The site on ribosomal silencing factor RsfS from Mariprofundus erugo poses a problem of mixed chemistry. Aromatic and aliphatic side chains lie among charged ones, so a nanobody must cover greasy surface without leaving buried charges unpaired. All structures and outcomes here come from computation, not experiment.

Target sequence: MAKDQEILEELTTAVVEALEDKKATDLLVIDVRGRCDFTDRFVLASGRSDRQLKALAQSVSEVAHRYTLPAKIEGLDAAEWLLIDLGDLVVHLFLPEVRESFQLERLWAAPAGAKSAL

Starting nanobody: QVQLVESGGGLAKPGGSLRLSCVATGTGFFILVSGWYRQAPGKDRELVAEITSLGDINYADSVKGRFTISRDDAKNAVYLQMSDLKSEDTAVYYCNILVLRKSGDRLGLGDYWGQGTRVTVSS

This is the structural model for those sequences.
């Protein structure tokens, strides 16, 4: 427990530093233990462009490699929201417009005809 | 797979209260946004209330001050406390969740809807 938490804190610090070095904005770290059953922590960050999002994701992947962790990168919403799965940590990278839309307009994207998923 | 179990609908008098509940069952998901929608006969479905995992809340103007949405992430539950009910609140109420899912080694989004629970407000 203490060693696993220590490693998670070190990984989180390294990820945040990598994101700051690449000029990510609106960084937020969220503890999701007890709220999520597949990871312990989210790191949220914004980039100004698709190119910067990809550079941010690459920097996070390099951190994961240093910790001998697989880094699965998934693109959501036409790759304007990237996820990097590090196991106990999941990194979310957004364009600012998607981050705002995610909180306010995402529910409007649920098409009426698709609501009947079985 | 994620399934939603809704409860708490029924008949109420004007000025009365009801509490809707929606519990998401399954594993490997995290609820990003929870919401309640409603559809009255002859009308389009409309948002009633939503709450994000970050705690941001949005209400339709017609229910502001009367309805309260909340969530319990440990139970994967979302609630709608309805107070000061009016005849205009009569509708079928639908729970909706947007989730981050992990299936195997892949992350993705899932959008799930309840089957609806009827709320009738009449004297």
């Amino acid at each position: 427990m203490a060693k696993d938490q220590e490693i998670l804190e070190e990984l989180t610090t390294a990820v945040v530093e990598a994101l700051e070095d690449k000029k990510a904005t609106d960084l937020l770290v969220i503890d999701v233990r007890g709220r999520c059953d597949f990871t312990d922590r989210f790191v949220l960050a914004s980039g100004r462009s698709d190119r910067q999002l990809k550079a941010l994701a690459q920097s996070v992947s390099e951190v994961a490699h240093r910790y001998t962790l697989p880094a699965k990168i998934e693109g959501l919403d036409a790759a304007e929201w990237l996820l990097i799965d590090l196991g106990d940590l999941v990194v979310h990278l957004f364009l600012p417009e998607v981050r705002e839309s995610f909180q306010l307009e995402r529910l409007w994207a649920a098409p009426a005809g698709a609501k009947s998923a079985l | 797979q994620v399934q939603l179990v809704e409860s708490g609908g029924g008949l109420a008098k004007p000025g009365g209260s009801l509490r809707l509940s929606c519990v998401a069952t399954g594993t490997g998901f995290f609820i990003l946004v929870s919401g309640w929608y409603r559809q009255a006969p002859g009308k389009d479905r409309e948002l009633v209330a939503e709450i994000t995992s970050l705690g941001d809340i949005n209400y339709a103007d017609s229910v502001k001050g009367r309805f309260t949405i909340s969530r319990d992430d440990a139970k994967n539950a979302v609630y709608l406390q309805m107070s000061d009910l009016k005849s205009e609140d009569t509708a079928v109420y639908y729970c909706n969740i947007l989730v981050l899912r992990k299936s195997g080694d892949r992350l993705g989004l899932g959008d799930y809807w309840g089957q609806g629970t009827r709320v009738t407000v009449s004297s």

Numbering is sequential along each chain, not by an antibody scheme. Each candidate is made from, and compared with, the best design so far, called the parent.

## Candidate 1: K102W

Lys102, in the binder's CDR3, rests against target Phe38 and forms a salt bridge with Asp85. With K102W, predicted affinity drops sharply.

No reliable pose emerges. Tryptophan cannot supply the charge, and its bulk may fit poorly. The parent stands.

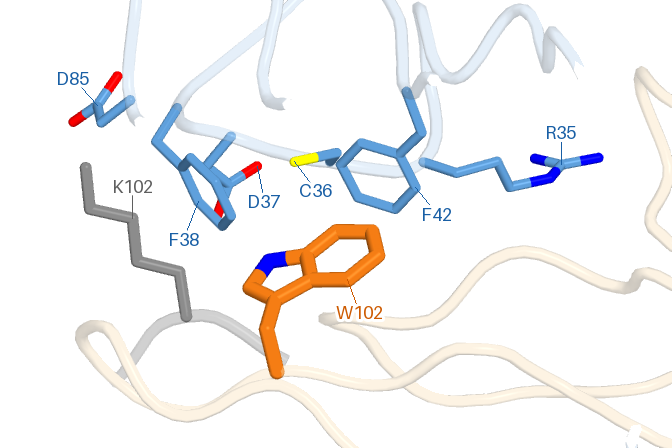
K102W near target Phe38 and Asp85, with the old side chain gray, the new one orange and target residues blue. Each close-up shows one of several predicted models, with close polar atoms joined by dashes; the text counts only contacts that most of the models share.

## Candidate 2: T52N

Thr52 in CDR2 only grazes target Gln103. Introduced into the binder, T52N improves computed affinity.

Asn52 brushes target Gln103 and Leu104, the pose shifts, and binder Val33 leaves target Arg106. These contacts do not explain the gain. This candidate becomes the parent.

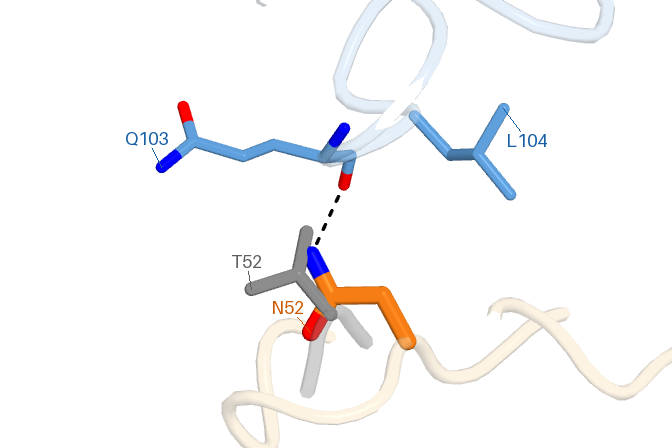
T52N beside target Gln103 and Leu104.

## Candidate 3: L107V

The binder's Leu107, in CDR3, nestles among target Phe38, Leu83, Asp85 and Val90. The model suggests that L107V leaves affinity far lower than before.

The complex cannot be modelled with confidence. Valine is shorter and branches nearer the backbone, so it may fail to fill this largely hydrophobic patch.

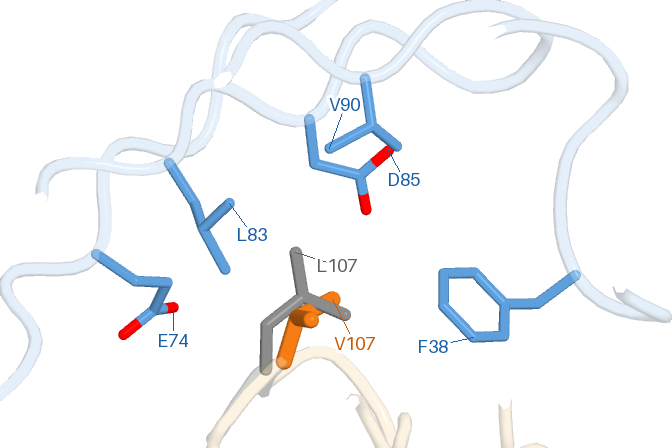
L107V with target Phe38, Leu83, Asp85 and Val90.

## Candidate 4: F30L

Phe30 in CDR1 lies against target Val32, Arg35, Cys36, Phe38 and Phe42. Predicted affinity goes down with F30L.

In a shifted pose, leucine retains only target Arg35 and Phe42. Hydrophobicity alone seems insufficient without the ring's broad face.

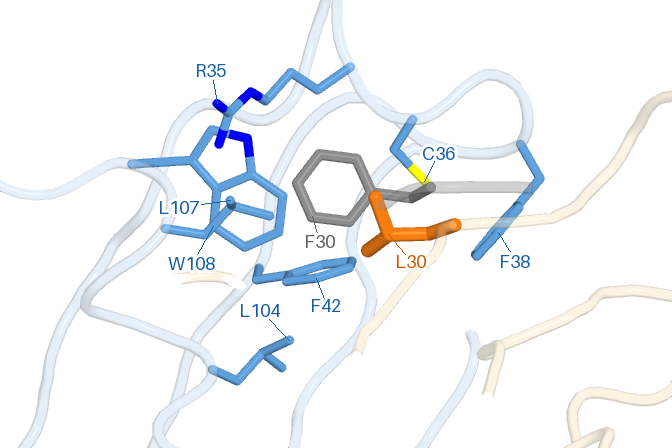
F30L with target Arg35, Cys36, Phe38 and Phe42.

## Candidate 5: K102S

K102S shortens the CDR3 side chain that touches target Phe38 and pairs with Asp85. In the binder, it severely compromises modelled affinity.

Serine still meets target Phe38, and the pose adjusts, bringing binder Leu100 onto target Leu83. The salt bridge is gone, however, which is the likely cost.

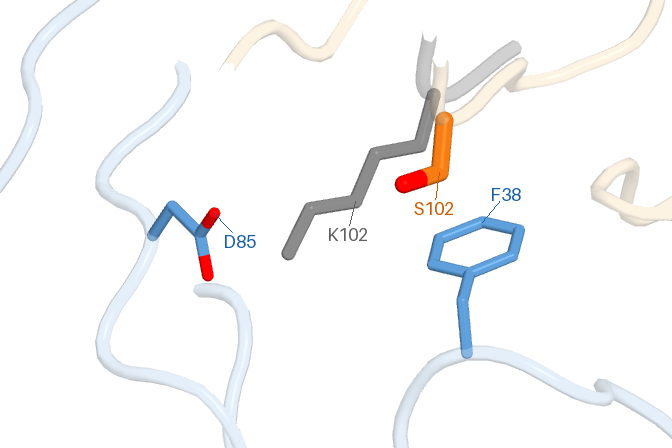
K102S beside target Phe38 and Asp85.

## Candidate 6: L107F

L107F puts a ring in CDR3 where leucine contacts target Phe38, Leu83, Asp85 and Val90. The model suggests that affinity ends up higher.

Phenylalanine keeps those partners and adds target Glu74, through both packing and a backbone hydrogen bond. As the pose moves, binder Leu32 gains target Trp108, and binder Val33 gains target Arg106 and Leu107. Binder Leu100 and Arg106 lose target Phe42 and Glu74, respectively. Fuller packing probably outweighs these losses, and the parent now carries T52N and L107F.

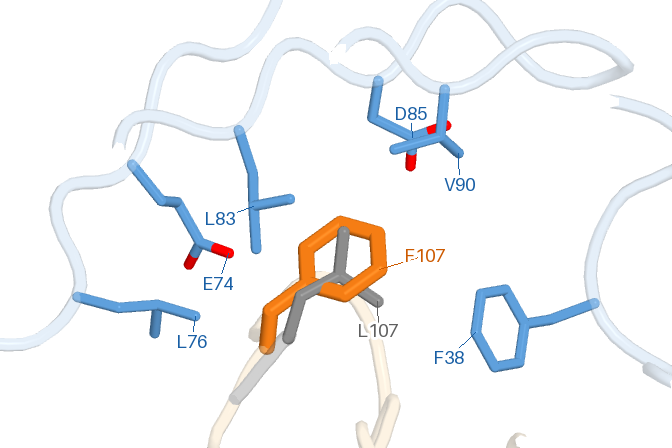
L107F among target Phe38, Glu74, Leu83, Asp85 and Val90.

## Candidate 7: L54R

Leu54 in CDR2 sits on target Leu28, Ile30 and Trp108. L54R sends predicted affinity steeply down.

Arginine abandons that cluster for target Ala109, and CDR3 loses contacts with target Lys72 and Leu76. A charged group is costly to strip of water, and this nonpolar patch presumably offers no compensation.

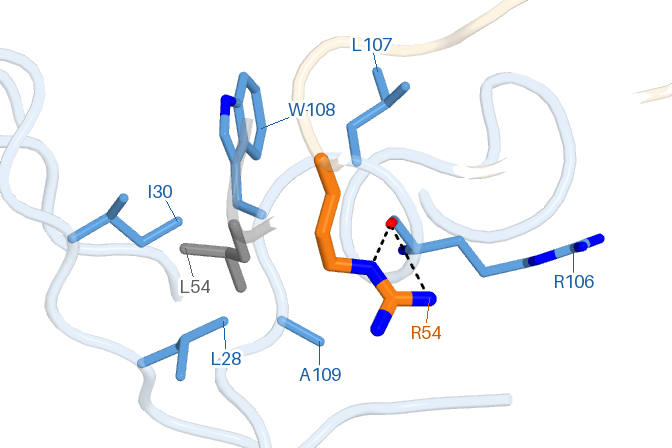
L54R with target Leu28, Ile30, Trp108 and Ala109.

## Candidate 8: K102R

K102R preserves the positive charge where binder Lys102 meets target Phe38 and Asp85. Once introduced, it reduces computed affinity.

Arginine keeps the packing and salt bridge, and even hydrogen-bonds to the backbone of target Phe38. Yet the pose shifts, separating binder Leu32 from target Trp108, and binder Val33 and Asn52 from target Leu107. Accommodating the larger group may cost more than the new contacts repay.

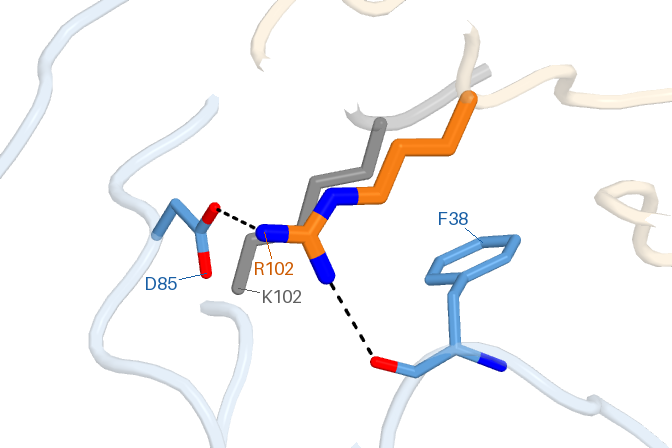
K102R beside target Phe38 and Asp85.

## Candidate 9: F107I

Binder Phe107 covers target Phe38, Glu74, Leu83, Asp85 and Val90. According to the model, F107I leaves affinity much lower.

Isoleucine loses target Val90 and Glu74, including the backbone hydrogen bond. As with valine, early branching and limited reach appear to suit this patch poorly.

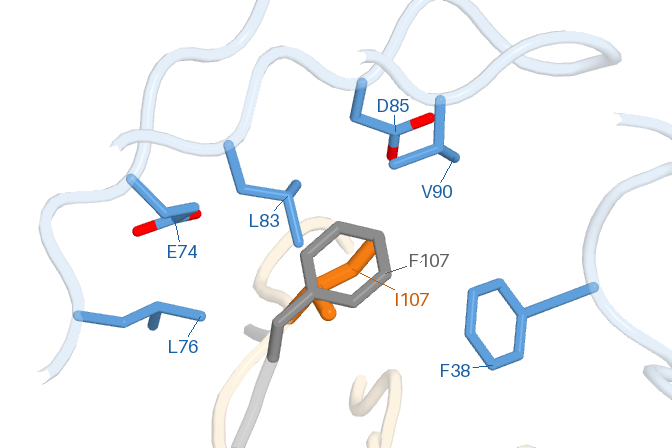
F107I among target Phe38, Glu74, Leu83 and Val90.

## Candidate 10: L109F

Leu109 in CDR3 leans on target Leu76 and Trp81. Predicted affinity falls with L109F.

The ring keeps both partners, but the pose changes and CDR1 loses contacts with target Arg106, Leu107 and Trp108 while gaining Phe102. The extra bulk may nudge the binder off that helical stretch.

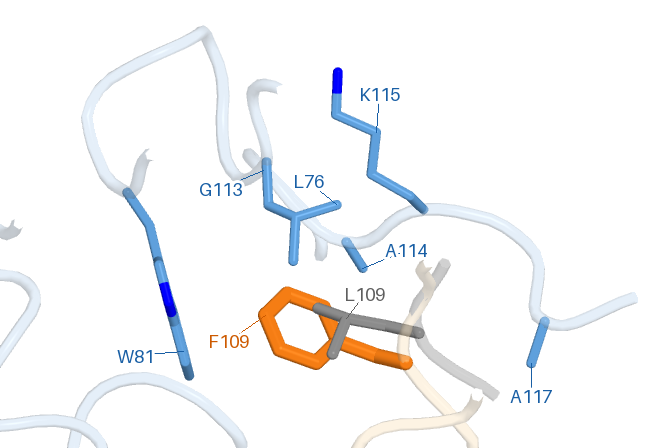
L109F beside target Leu76 and Trp81.

## Candidate 11: D56E

Asp56 in CDR2 makes only glancing contact with target Ala109. Placed in the binder, D56E weakens modelled affinity.

Glutamate skims target Gln103 instead. The binder resettles, gaining some contacts but losing others, including the salt bridge from its Glu50 to target Arg106. The longer acid apparently finds no useful partner.

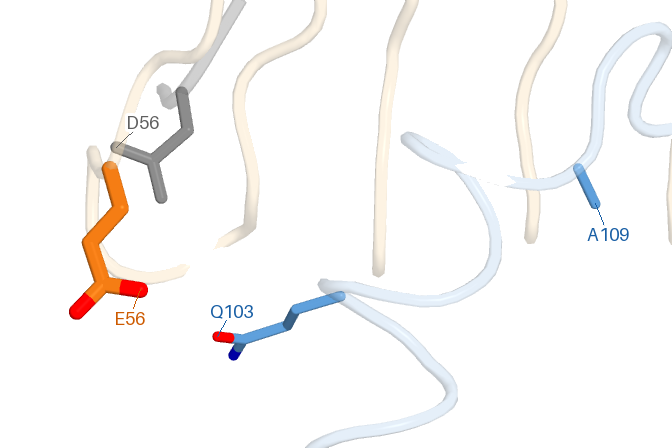
D56E with target Gln103 and Ala109.

## Candidate 12: L54F

L54F enlarges the CDR2 residue that touches target Leu28, Ile30 and Trp108. The model puts affinity below the parent's.

Phenylalanine trades target Trp108 for Leu44, and the altered pose breaks binder Glu50's salt bridge. Staying nonpolar does less harm than adding charge, but leucine's shape seems the better fit.

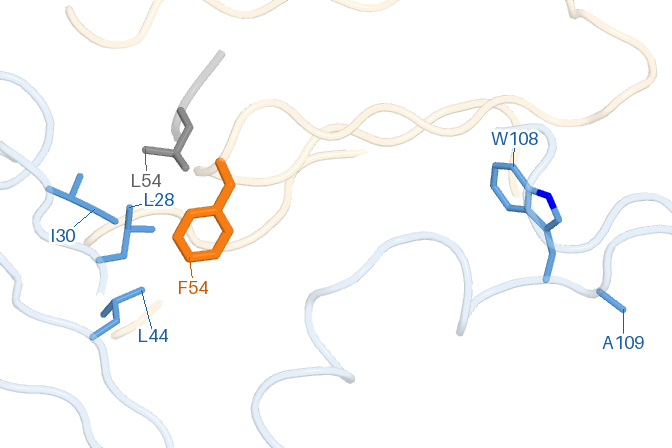
L54F with target Leu28, Ile30, Leu44 and Trp108.

## Candidate 13: L109Y

L109Y places a phenol where binder Leu109 meets target Leu76 and Trp81. Predicted affinity declines.

Tyrosine holds target Trp81 but swaps Leu76 for Phe102, and binder Asp105 loses a backbone hydrogen bond with target Lys72. Both aromatic replacements suggest limited room here.

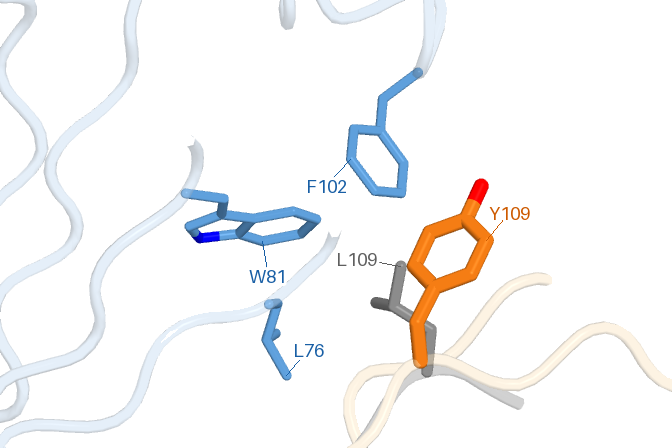
L109Y with target Leu76, Trp81 and Phe102.

## Candidate 14: N52K

In the current parent, binder Asn52 hydrogen-bonds to the backbone of target Arg106 and touches target Leu107. Introducing N52K greatly compromises computed affinity.

Lysine scarcely reaches either residue. Its long, charged chain probably cannot reproduce the short amide's bonding geometry.

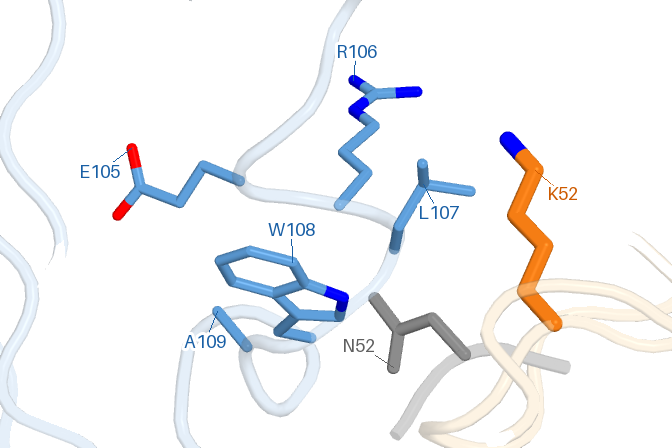
N52K near target Arg106 and Leu107.

## Candidate 15: D56N

D56N removes the charge from binder Asp56, which just brushes target Ala109. The model suggests that affinity rises.

Asn56 settles against target Ala109, Ala110 and Pro111. Binder Asn52 gains a hydrogen bond to the backbone of target Ala109, and binder Leu32 reaches target Leu107. A neutral amide is likely easier than an acid to hold against this uncharged loop. D56N joins the parent.

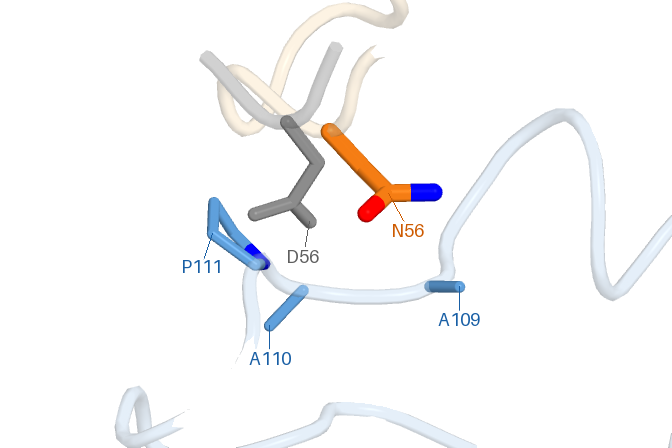
D56N beside target Ala109, Ala110 and Pro111.

## Candidate 16: F30P

F30P replaces the CDR1 ring that spans target Val32, Arg35, Cys36, Phe38 and Phe42. Predicted affinity plunges.

There is no dependable pose to inspect. Proline removes the aromatic surface and constrains the backbone, and either could be responsible.

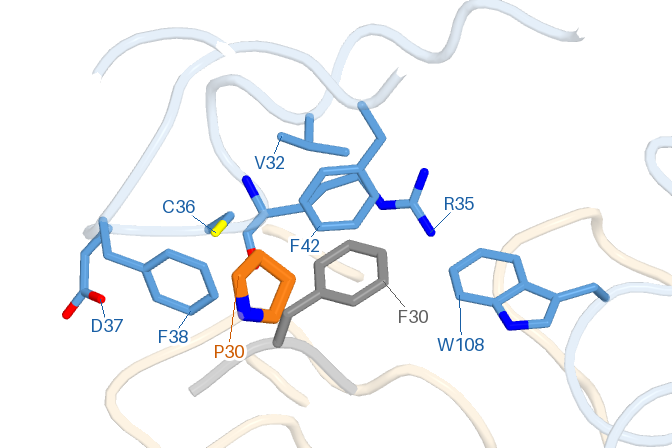
F30P laid onto the parent's pose, near target Val32, Arg35, Phe38 and Phe42.

## Candidate 17: L32F

Leu32 in CDR1 now contacts target Leu107 and Trp108. Built into the binder, L32F lowers expected affinity.

The ring keeps target Leu107 and reaches Phe42 and Trp81, but gives up Trp108. The new neighbours may not make up for leucine's fit against the helix.

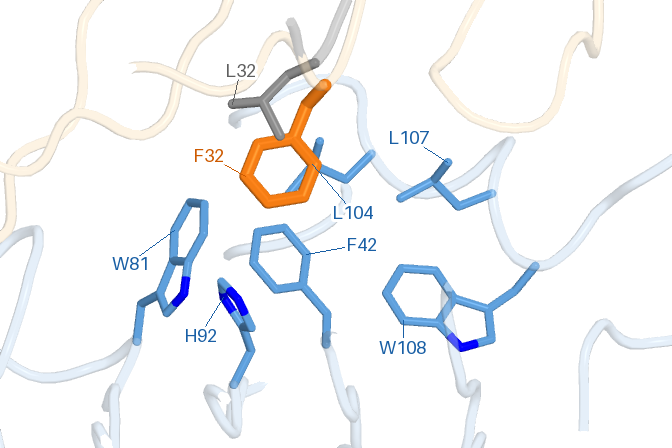
L32F among target Phe42, Trp81, Leu107 and Trp108.

## Candidate 18: N52I

Binder Asn52 now hydrogen-bonds to the target backbone at Arg106, Leu107 and Ala109. The model suggests that N52I leaves affinity lower than before.

Isoleucine lies against target Arg106 and Leu107, but its side chain cannot hydrogen-bond, and CDR1 loses contact with both residues. Those losses probably outweigh a salt bridge gained between binder Asp105 and target Lys72.

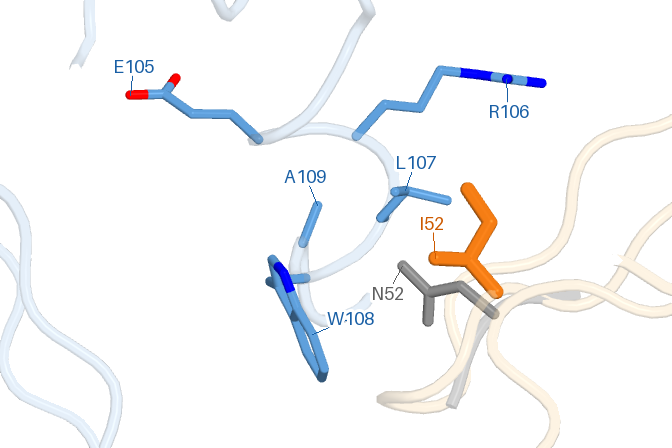
N52I near target Arg106, Leu107 and Ala109.

## What the target asks for

The best design carries T52N, D56N and L107F. It has a confidently modelled interface and is predicted to bind far better than the starting nanobody.

Final sequence: QVQLVESGGGLAKPGGSLRLSCVATGTGFFILVSGWYRQAPGKDRELVAEINSLGNINYADSVKGRFTISRDDAKNAVYLQMSDLKSEDTAVYYCNILVLRKSGDRFGLGDYWGQGTRVTVSS

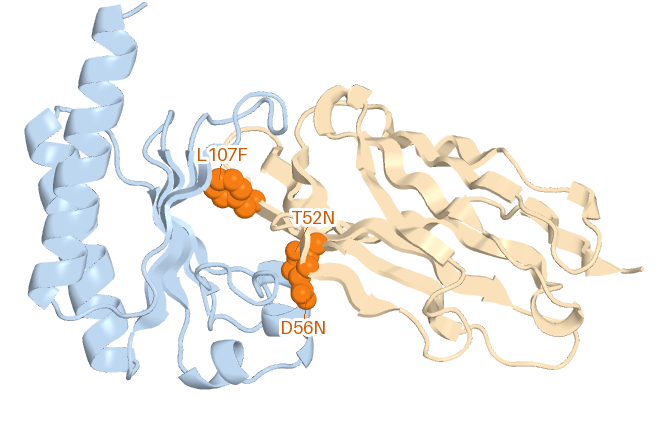
The final complex, with the target pale blue, the binder pale orange and the mutated side chains as orange spheres.

The predictions favor phenylalanine at binder positions 30 and 107, both touching target Phe38, and lysine at binder position 102 to pair with target Asp85. They prefer leucine at binder positions 32, 54 and 109, where rings fare worse. In CDR2 they favor small neutral amides: Asn52 to bond with the target backbone, and Asn56 to lie along the target loop from Ala109 to Pro111.

On the binder, they argue against shrinking either aromatic anchor, replacing Lys102 even with arginine, making position 52 nonpolar, adding positive charge at 52 or 54, or keeping an acid at 56.